Reshaping a nanobody against an antibiotic biosynthesis monooxygenase

The target is an antibiotic biosynthesis monooxygenase from an Actinomycetota bacterium: MIVEHALFTIRAGSEADFEAAFEQARLVIATSQGFGSLNLSRCIETPEQYLLLVEWDTLEDHTVGFRESELFVEWRRILSPYFDSLPEVTHFTPLTRS

The starting binder is a nanobody of 122 residues: QVQLQESGGGSVQAGGSLTLSCAASGYIHRSLFFGWFRQAPGKENEGVAAILLKRGMFTYADSVKGRFTISRDNAKDTVYLRMNSLKPEDTAIYYCASFLRESTEFDPFDYWGQGTQVTVSS

Backbone model:
């Protein structure tokens, strides 16, 4: 199990519309093979920034399975209008869990 | 750099058809997918149609399903949007966009054209 860390920067004034669009986008990613869970959080200090954390069974479930699928095209069709810049994505191996 | 040039916009009566073209140049093989987006007066930008270049998979907004068709010509590095049964609600500036494979350190960017106006009169 790995964690995808995605940082979104949203165009100023589009935050509420982005959050509404995300409710549809989350249904898309949730059907991807190896998807575990997700959590979307809004940055307190920089309210146009959002942190997405996604649990995947394997790295390739995200980087190949999801990223090279029709689901990713639909994900980006829904969300790309709101991005001020390209999402910054990294991946983590969890070391501790509460 | 990827450069995108839209063409094919114009004015048409409701029920008519237009085909938009998006000519791409530069580093086109680095693109993961292309999308058509539109912005009507006073509205948010909306993703209308997209195509995954590697596998030829397509998606559409519900508002255009069955009326619009996205396609590509790999030999010409050109993506098309065939728009049939046009409605006044389809009036907007239409943009094509190219999206690179996402990478954490290698700076893939969205590339956008300048837009082409489509006007559908009743």
């Amino acid at each position: 199990m790995i964690v995808e860390h995605a940082l979104f920067t949203i165009r100023a004034g589009s935050e509420a519309d982005f959050e509404a669009a995300f409710e549809q986008a989350r249904l898309v990613i949730a059907t991807s093979q190896g998807f575990g869970s997700l959590n979307l959080s809004r940055c307190i200090e920089t309210p146009e920034q959002y942190l997405l954390l996604v649990e995947w069974d394997t790295l390739e479930d995200h980087t190949v399975g999801f990223r090279e699928s029709e689901l990713f095209v639909e994900w980006r069709r829904i969300l790309s209008p709101y991005f001020d810049s390209l999402p910054e994505v990294t991946h983590f191996t969890p070391l501790t869990r509460s | 750099q990827v450069q995108l040039q839209e063409s094919g916009g114009g004015s048409v009566q409701a029920g008519g058809s237009l085909t938009l073209s998006c000519a791409a140049s530069g580093y086109i093989h680095r693109s993961l997918f292309f999308g058509w987006f539109r912005q009507a007066p006073g509205k948010e930008n909306e993703g209308v149609a997209a195509i995954l270049l590697k596998r030829g998979m397509f998606t559409y907004a519900d508002s255009v399903k069955g009326r619009f068709t996205i396609s590509r010509d790999n030999a010409k590095d050109t993506v098309y949007l065939r728009m049939n049964s046009l409605k006044p609600e389809d009036t907007a500036i239409y943009y094509c966009a190219s999206f690179l494979r996402e990478s954490t350190e290698f700076d893939p960017f969205d590339y956008w054209g300048q837009g082409t106006q489509v006007t559908v009169s009743s």

Numbering runs sequentially along each chain, without an antibody scheme. All structures and binding outcomes here are computed predictions, not measurements.

The site is largely helical, with target Val73 offering a nonpolar surface among Glu70, Glu74, Arg76 and Arg77. Binder Phe33 in CDR1 and Leu52 and Thr59 in CDR2 gather around that valine. From the framework, Phe37 and Asn45 rest on target Pro81, and Glu44 pairs with target Arg11. Each round makes replacements in the baseline, the best binder so far.

Round 1 tries p.Phe99Glu, which makes for a better predicted binder. The CDR3 phenylalanine lies against target Ser80, whereas glutamate forms a salt bridge with target Arg76, so charge pairing is the likely benefit. Binder Glu44 also gains a hydrogen bond to target Ser14. The replacement joins the baseline.

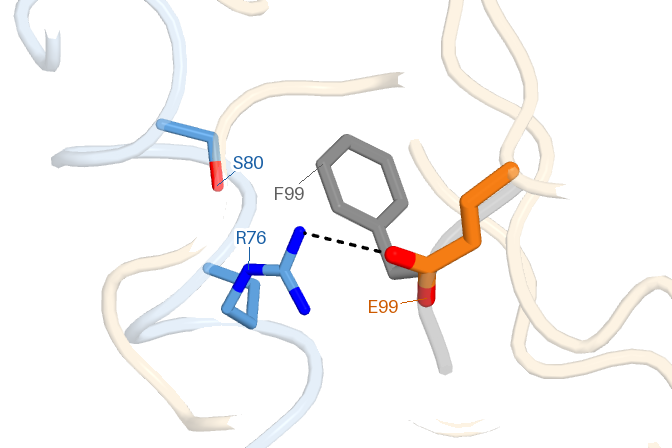
The p.Phe99Glu replacement, with the old side chain gray, the new one orange, and target Arg76 and Ser80 blue. Each close-up shows one of several predicted models, with close polar atoms joined by dashes; a bond that most other predictions lack is treated as absent in the text.

In round 2, the binder carrying p.Phe33Tyr/p.Thr104Arg shows a loss of predicted affinity and is set aside. In the baseline, binder Phe33 touches target Arg76, while Thr104 has no lasting partner. The variant cannot be placed reliably, so neither replacement can be singled out.

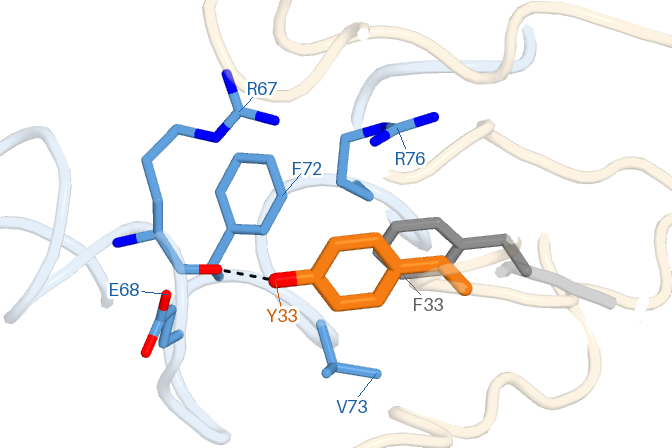
The p.Phe33Tyr replacement with target Phe72, Val73 and Arg76.

Round 3 computes much tighter binding for p.Phe33Leu/p.Phe34Met. Binder Leu33 keeps the contact with target Arg76 and also reaches Val73, while position 34 stays off the interface. In CDR3, Thr104 gains contacts with target Arg67 and Val89, and Glu105 with target Phe66. A smaller nonpolar side chain may fit the helix better, though the methionine could also contribute. Both are kept.

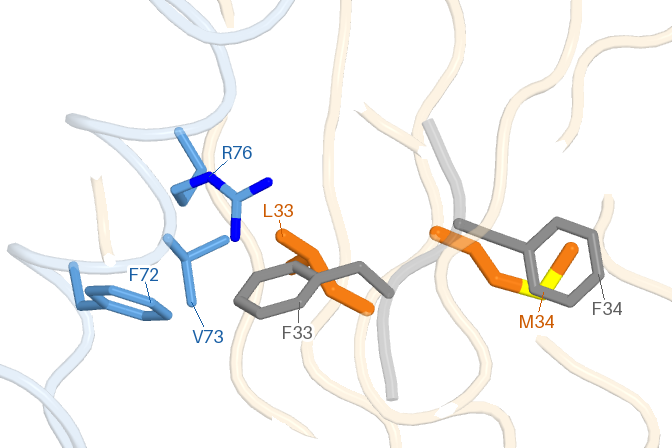
The p.Phe33Leu/p.Phe34Met replacements with target Phe72, Val73 and Arg76.

In round 4, p.Ala50Val/p.Thr59Ser/p.Arg101Tyr makes for a worse predicted binder. Binder Val50 adds a contact with target Val73. Binder Ser59 keeps the hydrogen bond to target Glu74 and adds one to Arg77, but no longer rests on Glu70. Position 101 has no steady partner either way. Added contacts do not guarantee improvement, and the baseline stands.

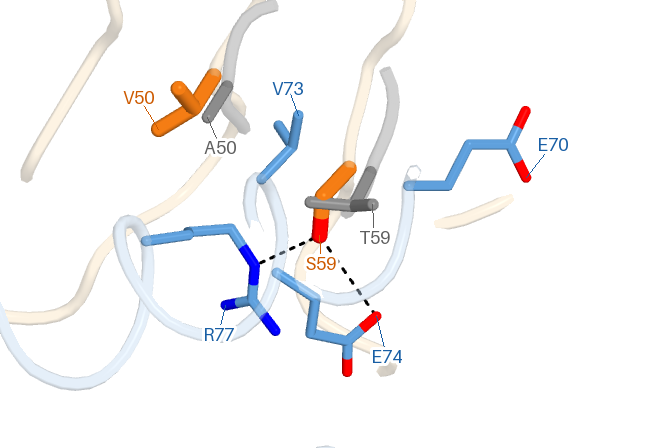
The p.Ala50Val/p.Thr59Ser replacements with target Glu70, Val73, Glu74 and Arg77.

Round 5 brings p.Phe109Glu and a large loss of predicted affinity. The phenylalanine leans on target Ser80, but glutamate finds no stable partner. The binder shifts, its Glu99 gaining a salt bridge to target Arg67 while its Thr104 leaves target Arg67 and Val89. The lost packing may outweigh the new charge pair. The baseline is unchanged.

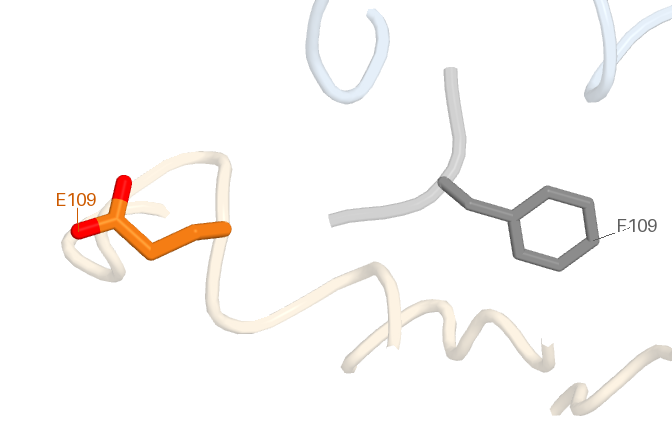
A close view of p.Phe109Glu.

For p.Leu33Arg, in round 6, computed binding is far weaker, and no trustworthy pose emerges. Leucine sits against target Val73 and Arg76, so arginine would probably bring a long, positive side chain up to a nonpolar patch and a like charge. Leucine stays.

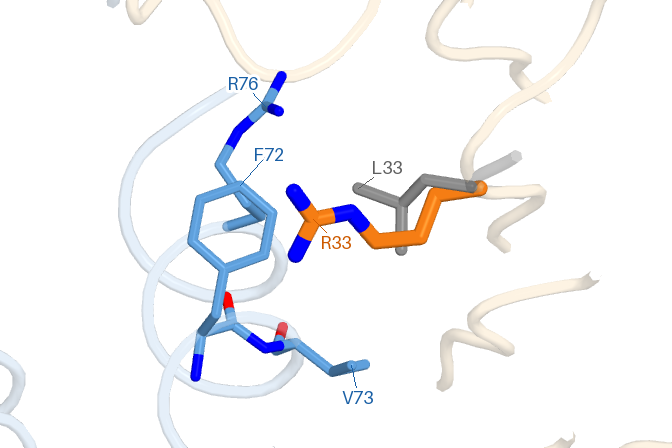
The p.Leu33Arg replacement with target Phe72, Val73 and Arg76.

Round 7 tries p.His29Glu/p.Thr104Tyr/p.Phe106Pro, giving a far worse predicted binder whose placement is uncertain. In the baseline, binder Phe106 nestles among target Ala6, Phe8, Leu52, Phe83, Pro87 and Val89, and binder Thr104 has a backbone hydrogen bond with target Arg76. Binder His29 has no steady contact. Losing the aromatic ring is a plausible cost, but it is not tested alone. None is kept.

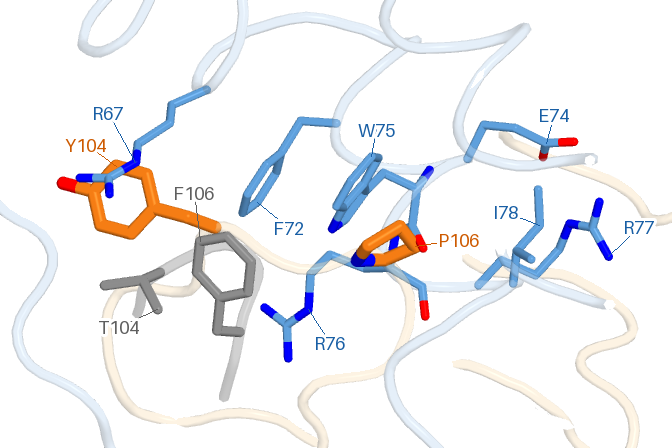
The p.Thr104Tyr/p.Phe106Pro replacements with target Arg67, Phe72, Trp75 and Arg76.

In round 8, the binder carrying p.Arg55His/p.Glu105Ser/p.Pro108Leu shows a steep fall in predicted affinity. The baseline has salt bridges from binder Arg55 to target Glu68 and from binder Glu105 to target Arg67, with binder Pro108 against target Phe83. Histidine and serine would probably give up those bridges, although the variant has no dependable pose to inspect. It is dropped.

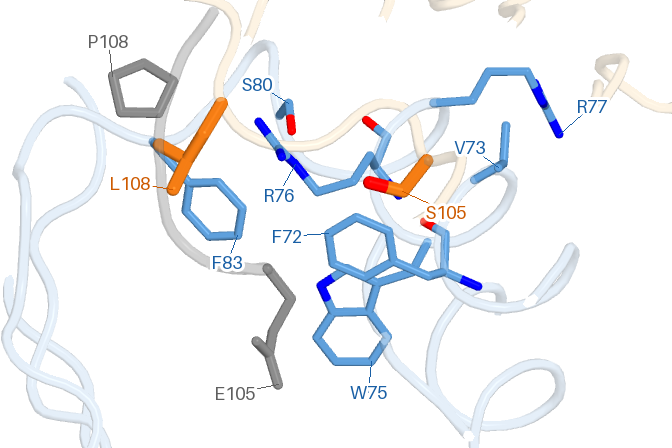
The p.Glu105Ser/p.Pro108Leu replacements with target Phe72, Trp75, Arg76 and Phe83.

Round 9 computes much weaker binding for p.Asp107Arg/p.Asp110Leu, with no convincing placement. Binder Asp107 has backbone hydrogen bonds with target Arg76 and Ser80, while binder Asp110 has no regular partner. Removing two acids and adding a base near an arginine-bearing helix may be unfavorable. The baseline holds.

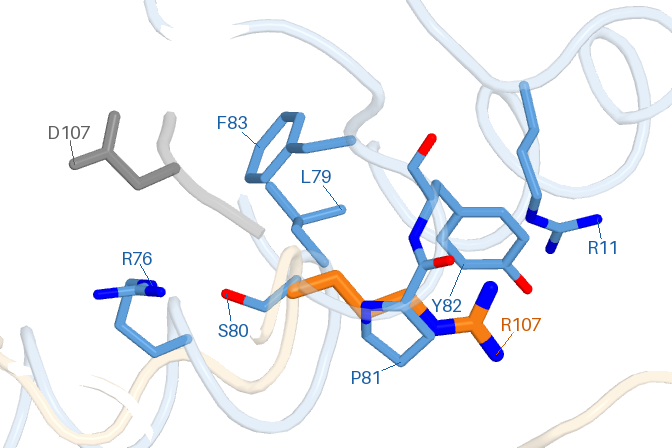
The p.Asp107Arg replacement with target Arg76, Ser80 and Phe83.

In round 10, p.Phe58Leu/p.Phe109Glu/p.Asp110Leu makes for a better predicted binder. Binder Leu110 now packs against target Leu86, which Glu109 only grazes, and position 58 still just brushes target Glu70 and Val73. The pose shifts, bringing binder Phe37, Asn45 and Leu52 onto target Ser80, Pro81 and Glu68, respectively, while binder Thr104 loses its packing and Glu44 its hydrogen bond. Since p.Phe109Glu alone does badly, its company evidently matters, perhaps through the new nonpolar contact. All three enter the baseline.

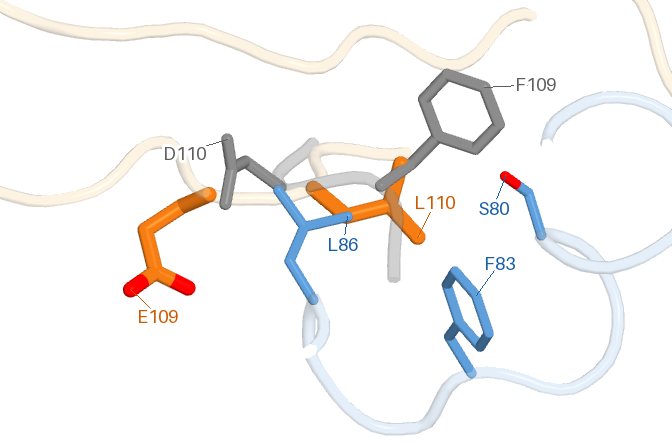
The p.Phe109Glu/p.Asp110Leu replacements with target Ser80, Phe83 and Leu86.

Round 11 tests p.Asp107Arg alone, and predicted affinity drops sharply from the new baseline. Neither residue holds a target contact in this pose, yet binder Trp112 comes away from target Pro81. An indirect effect on loop shape or charge is possible. Aspartate remains.

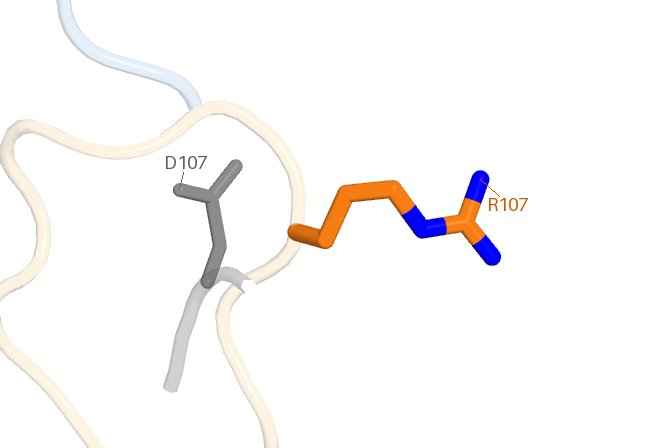
A close view of p.Asp107Arg.

For p.Leu110Pro, in round 12, computed binding is far weaker. Both position 110 and binder Pro108 lose touch with target Leu86. Proline has less reach than leucine and constrains the backbone, either of which could undo this packing. It is not kept.

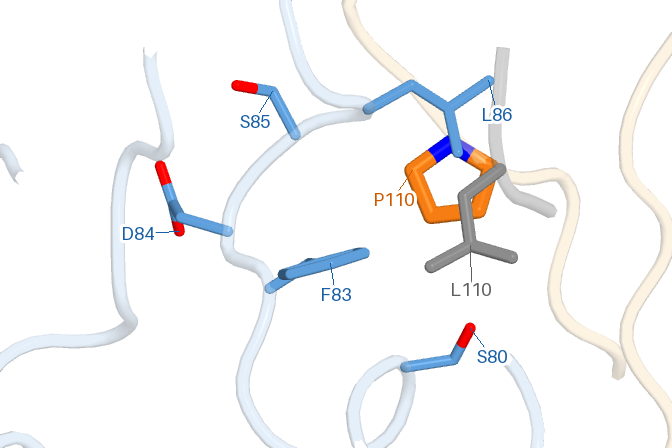
The p.Leu110Pro replacement with target Ser80, Phe83 and Leu86.

Round 13 tries p.Ala50Ser/p.Leu58Val/p.Leu110Arg, giving a much worse predicted binder that cannot be positioned with confidence. In the baseline, binder Ala50 meets target Arg77 and binder Leu110 meets target Leu86, with Leu58 at the margin. Making two packing residues polar may be the cost. The variant is discarded.

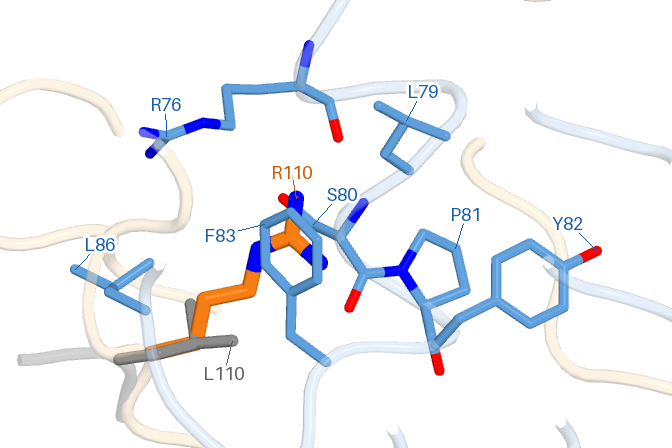
The p.Leu110Arg replacement with target Arg76, Ser80, Phe83 and Leu86.

In round 14, the binder carrying p.Leu110Phe shows a large loss of predicted affinity. Phenylalanine touches target Leu86 as leucine does, so the contacts do not explain the result. A flat ring may suit the spot less well than a branched chain, and leucine is retained.

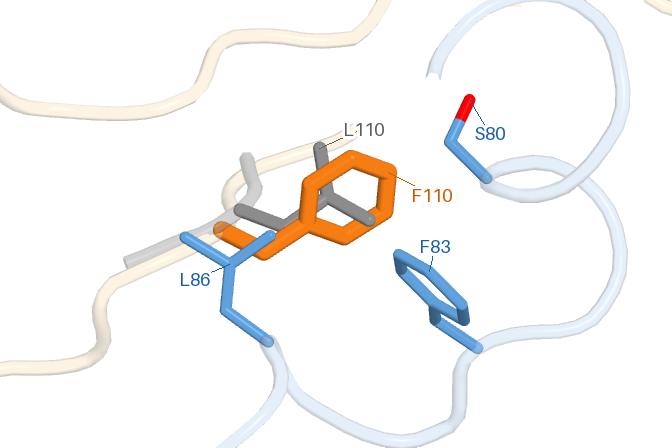
The p.Leu110Phe replacement with target Ser80, Phe83 and Leu86.

Round 15 computes far weaker binding for p.Met57Arg/p.Pro108Asp/p.Leu110Met. In the baseline, binder Met57 lies along target Ser69 and Glu70, while binder Pro108 and Leu110 share target Leu86. Aspartate would seem a poor neighbor for that leucine, but without a reliable pose the cause stays open. Nothing carries forward.

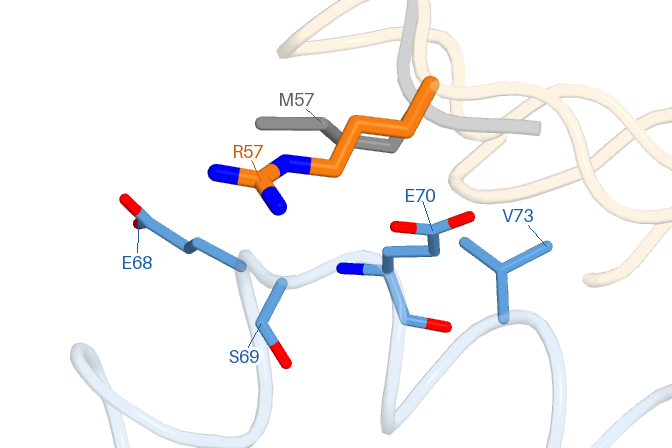
The p.Met57Arg replacement with target Glu68, Ser69, Glu70 and Val73.

In round 16, p.Ile51Trp/p.Arg55Phe/p.Leu58Tyr makes for a far worse predicted binder, with no settled placement. Phenylalanine cannot reproduce the salt bridge from binder Arg55 to target Glu68. Binder Ile51 and Leu58 only skim target Val73, and larger rings there might crowd CDR2. The baseline stands.

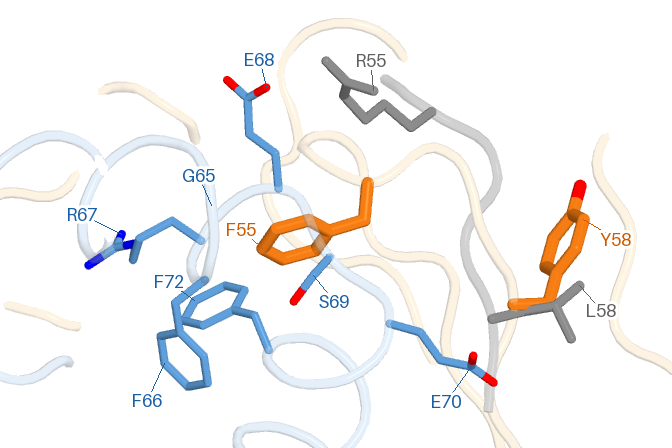
The p.Arg55Phe/p.Leu58Tyr replacements with target Arg67, Glu68, Ser69 and Glu70.

Round 17 brings p.Arg55Ser/p.Leu58Ile and a heavy loss of predicted affinity, again leaving the pose uncertain. The change at position 58 is conservative and peripheral, so losing the charge pair with target Glu68 is the likelier cause, though it is not isolated. Neither is kept.

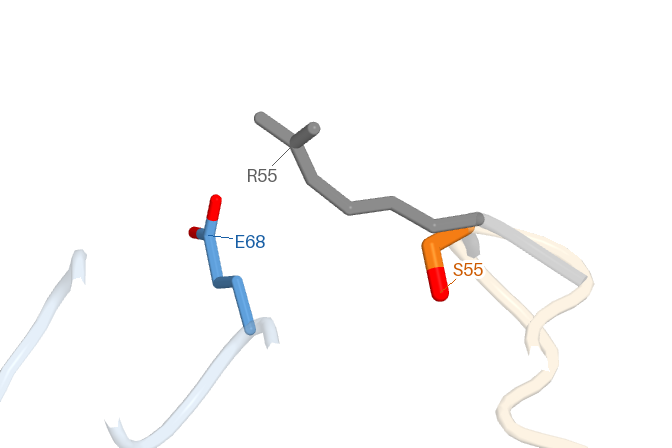
The p.Arg55Ser replacement with target Glu68.

For p.Thr104Arg, in round 18, computed binding is tighter, and the replacement is kept. Neither side chain has a steady target partner, and binder Pro108 loses its contact with target Leu86, so the contacts leave the gain unexplained. The same replacement is part of the losing pair in round 2, on a different baseline.

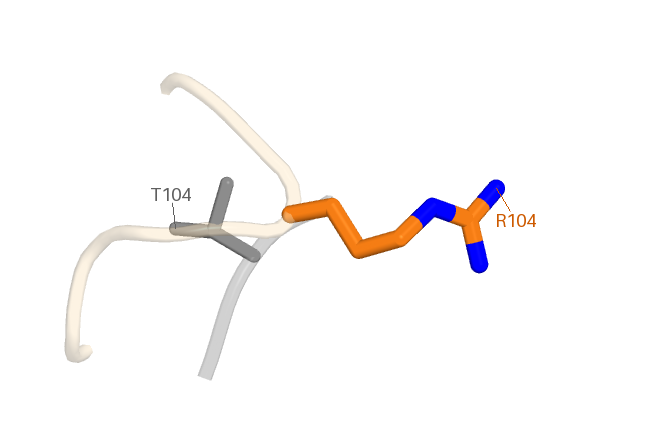
A close view of p.Thr104Arg.

The best design overall carries p.Phe33Leu/p.Phe34Met/p.Phe58Leu/p.Phe99Glu/p.Thr104Arg/p.Phe109Glu/p.Asp110Leu. It has a confidently modelled interface and is predicted to bind far better than the start: QVQLQESGGGSVQAGGSLTLSCAASGYIHRSLLMGWFRQAPGKENEGVAAILLKRGMLTYADSVKGRFTISRDNAKDTVYLRMNSLKPEDTAIYYCASELRESREFDPELYWGQGTQVTVSS

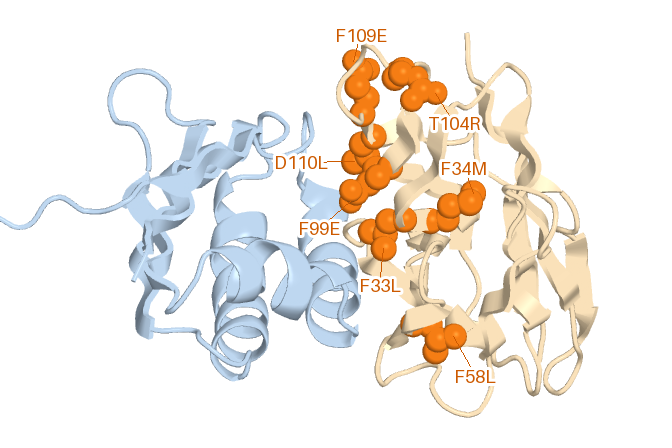
The final complex, with the target pale blue, the binder pale orange, and side chains that differ from the start as orange spheres.

The predictions favor a binder that answers this target's charges and covers its nonpolar patches with aliphatic side chains. Glutamate at binder position 99 pairs with target Arg76, a gain seen in isolation. Arginine at 55 pairs with target Glu68, and every variant lacking it fares far worse, though always with other replacements present. Leucine is favored at binder position 33, against target Val73 and Arg76, and at 110, against target Phe83 and Leu86.

Around these, binder Leu52, Met57 and Thr59 cover the target from Glu68 to Glu74. The framework contributes too, with Phe37, Asn45 and Trp112 on target Pro81, Glu44 paired with target Arg11, and the Gly47 backbone bonded to target Arg77. Binder Arg104 and Asp107 are favored despite having no steady contact in the final pose.

The predictions argue against arginine at binder positions 33 and 107, against proline or phenylalanine at 110, and against introducing Glu109 without the accompanying leucines at 58 and 110.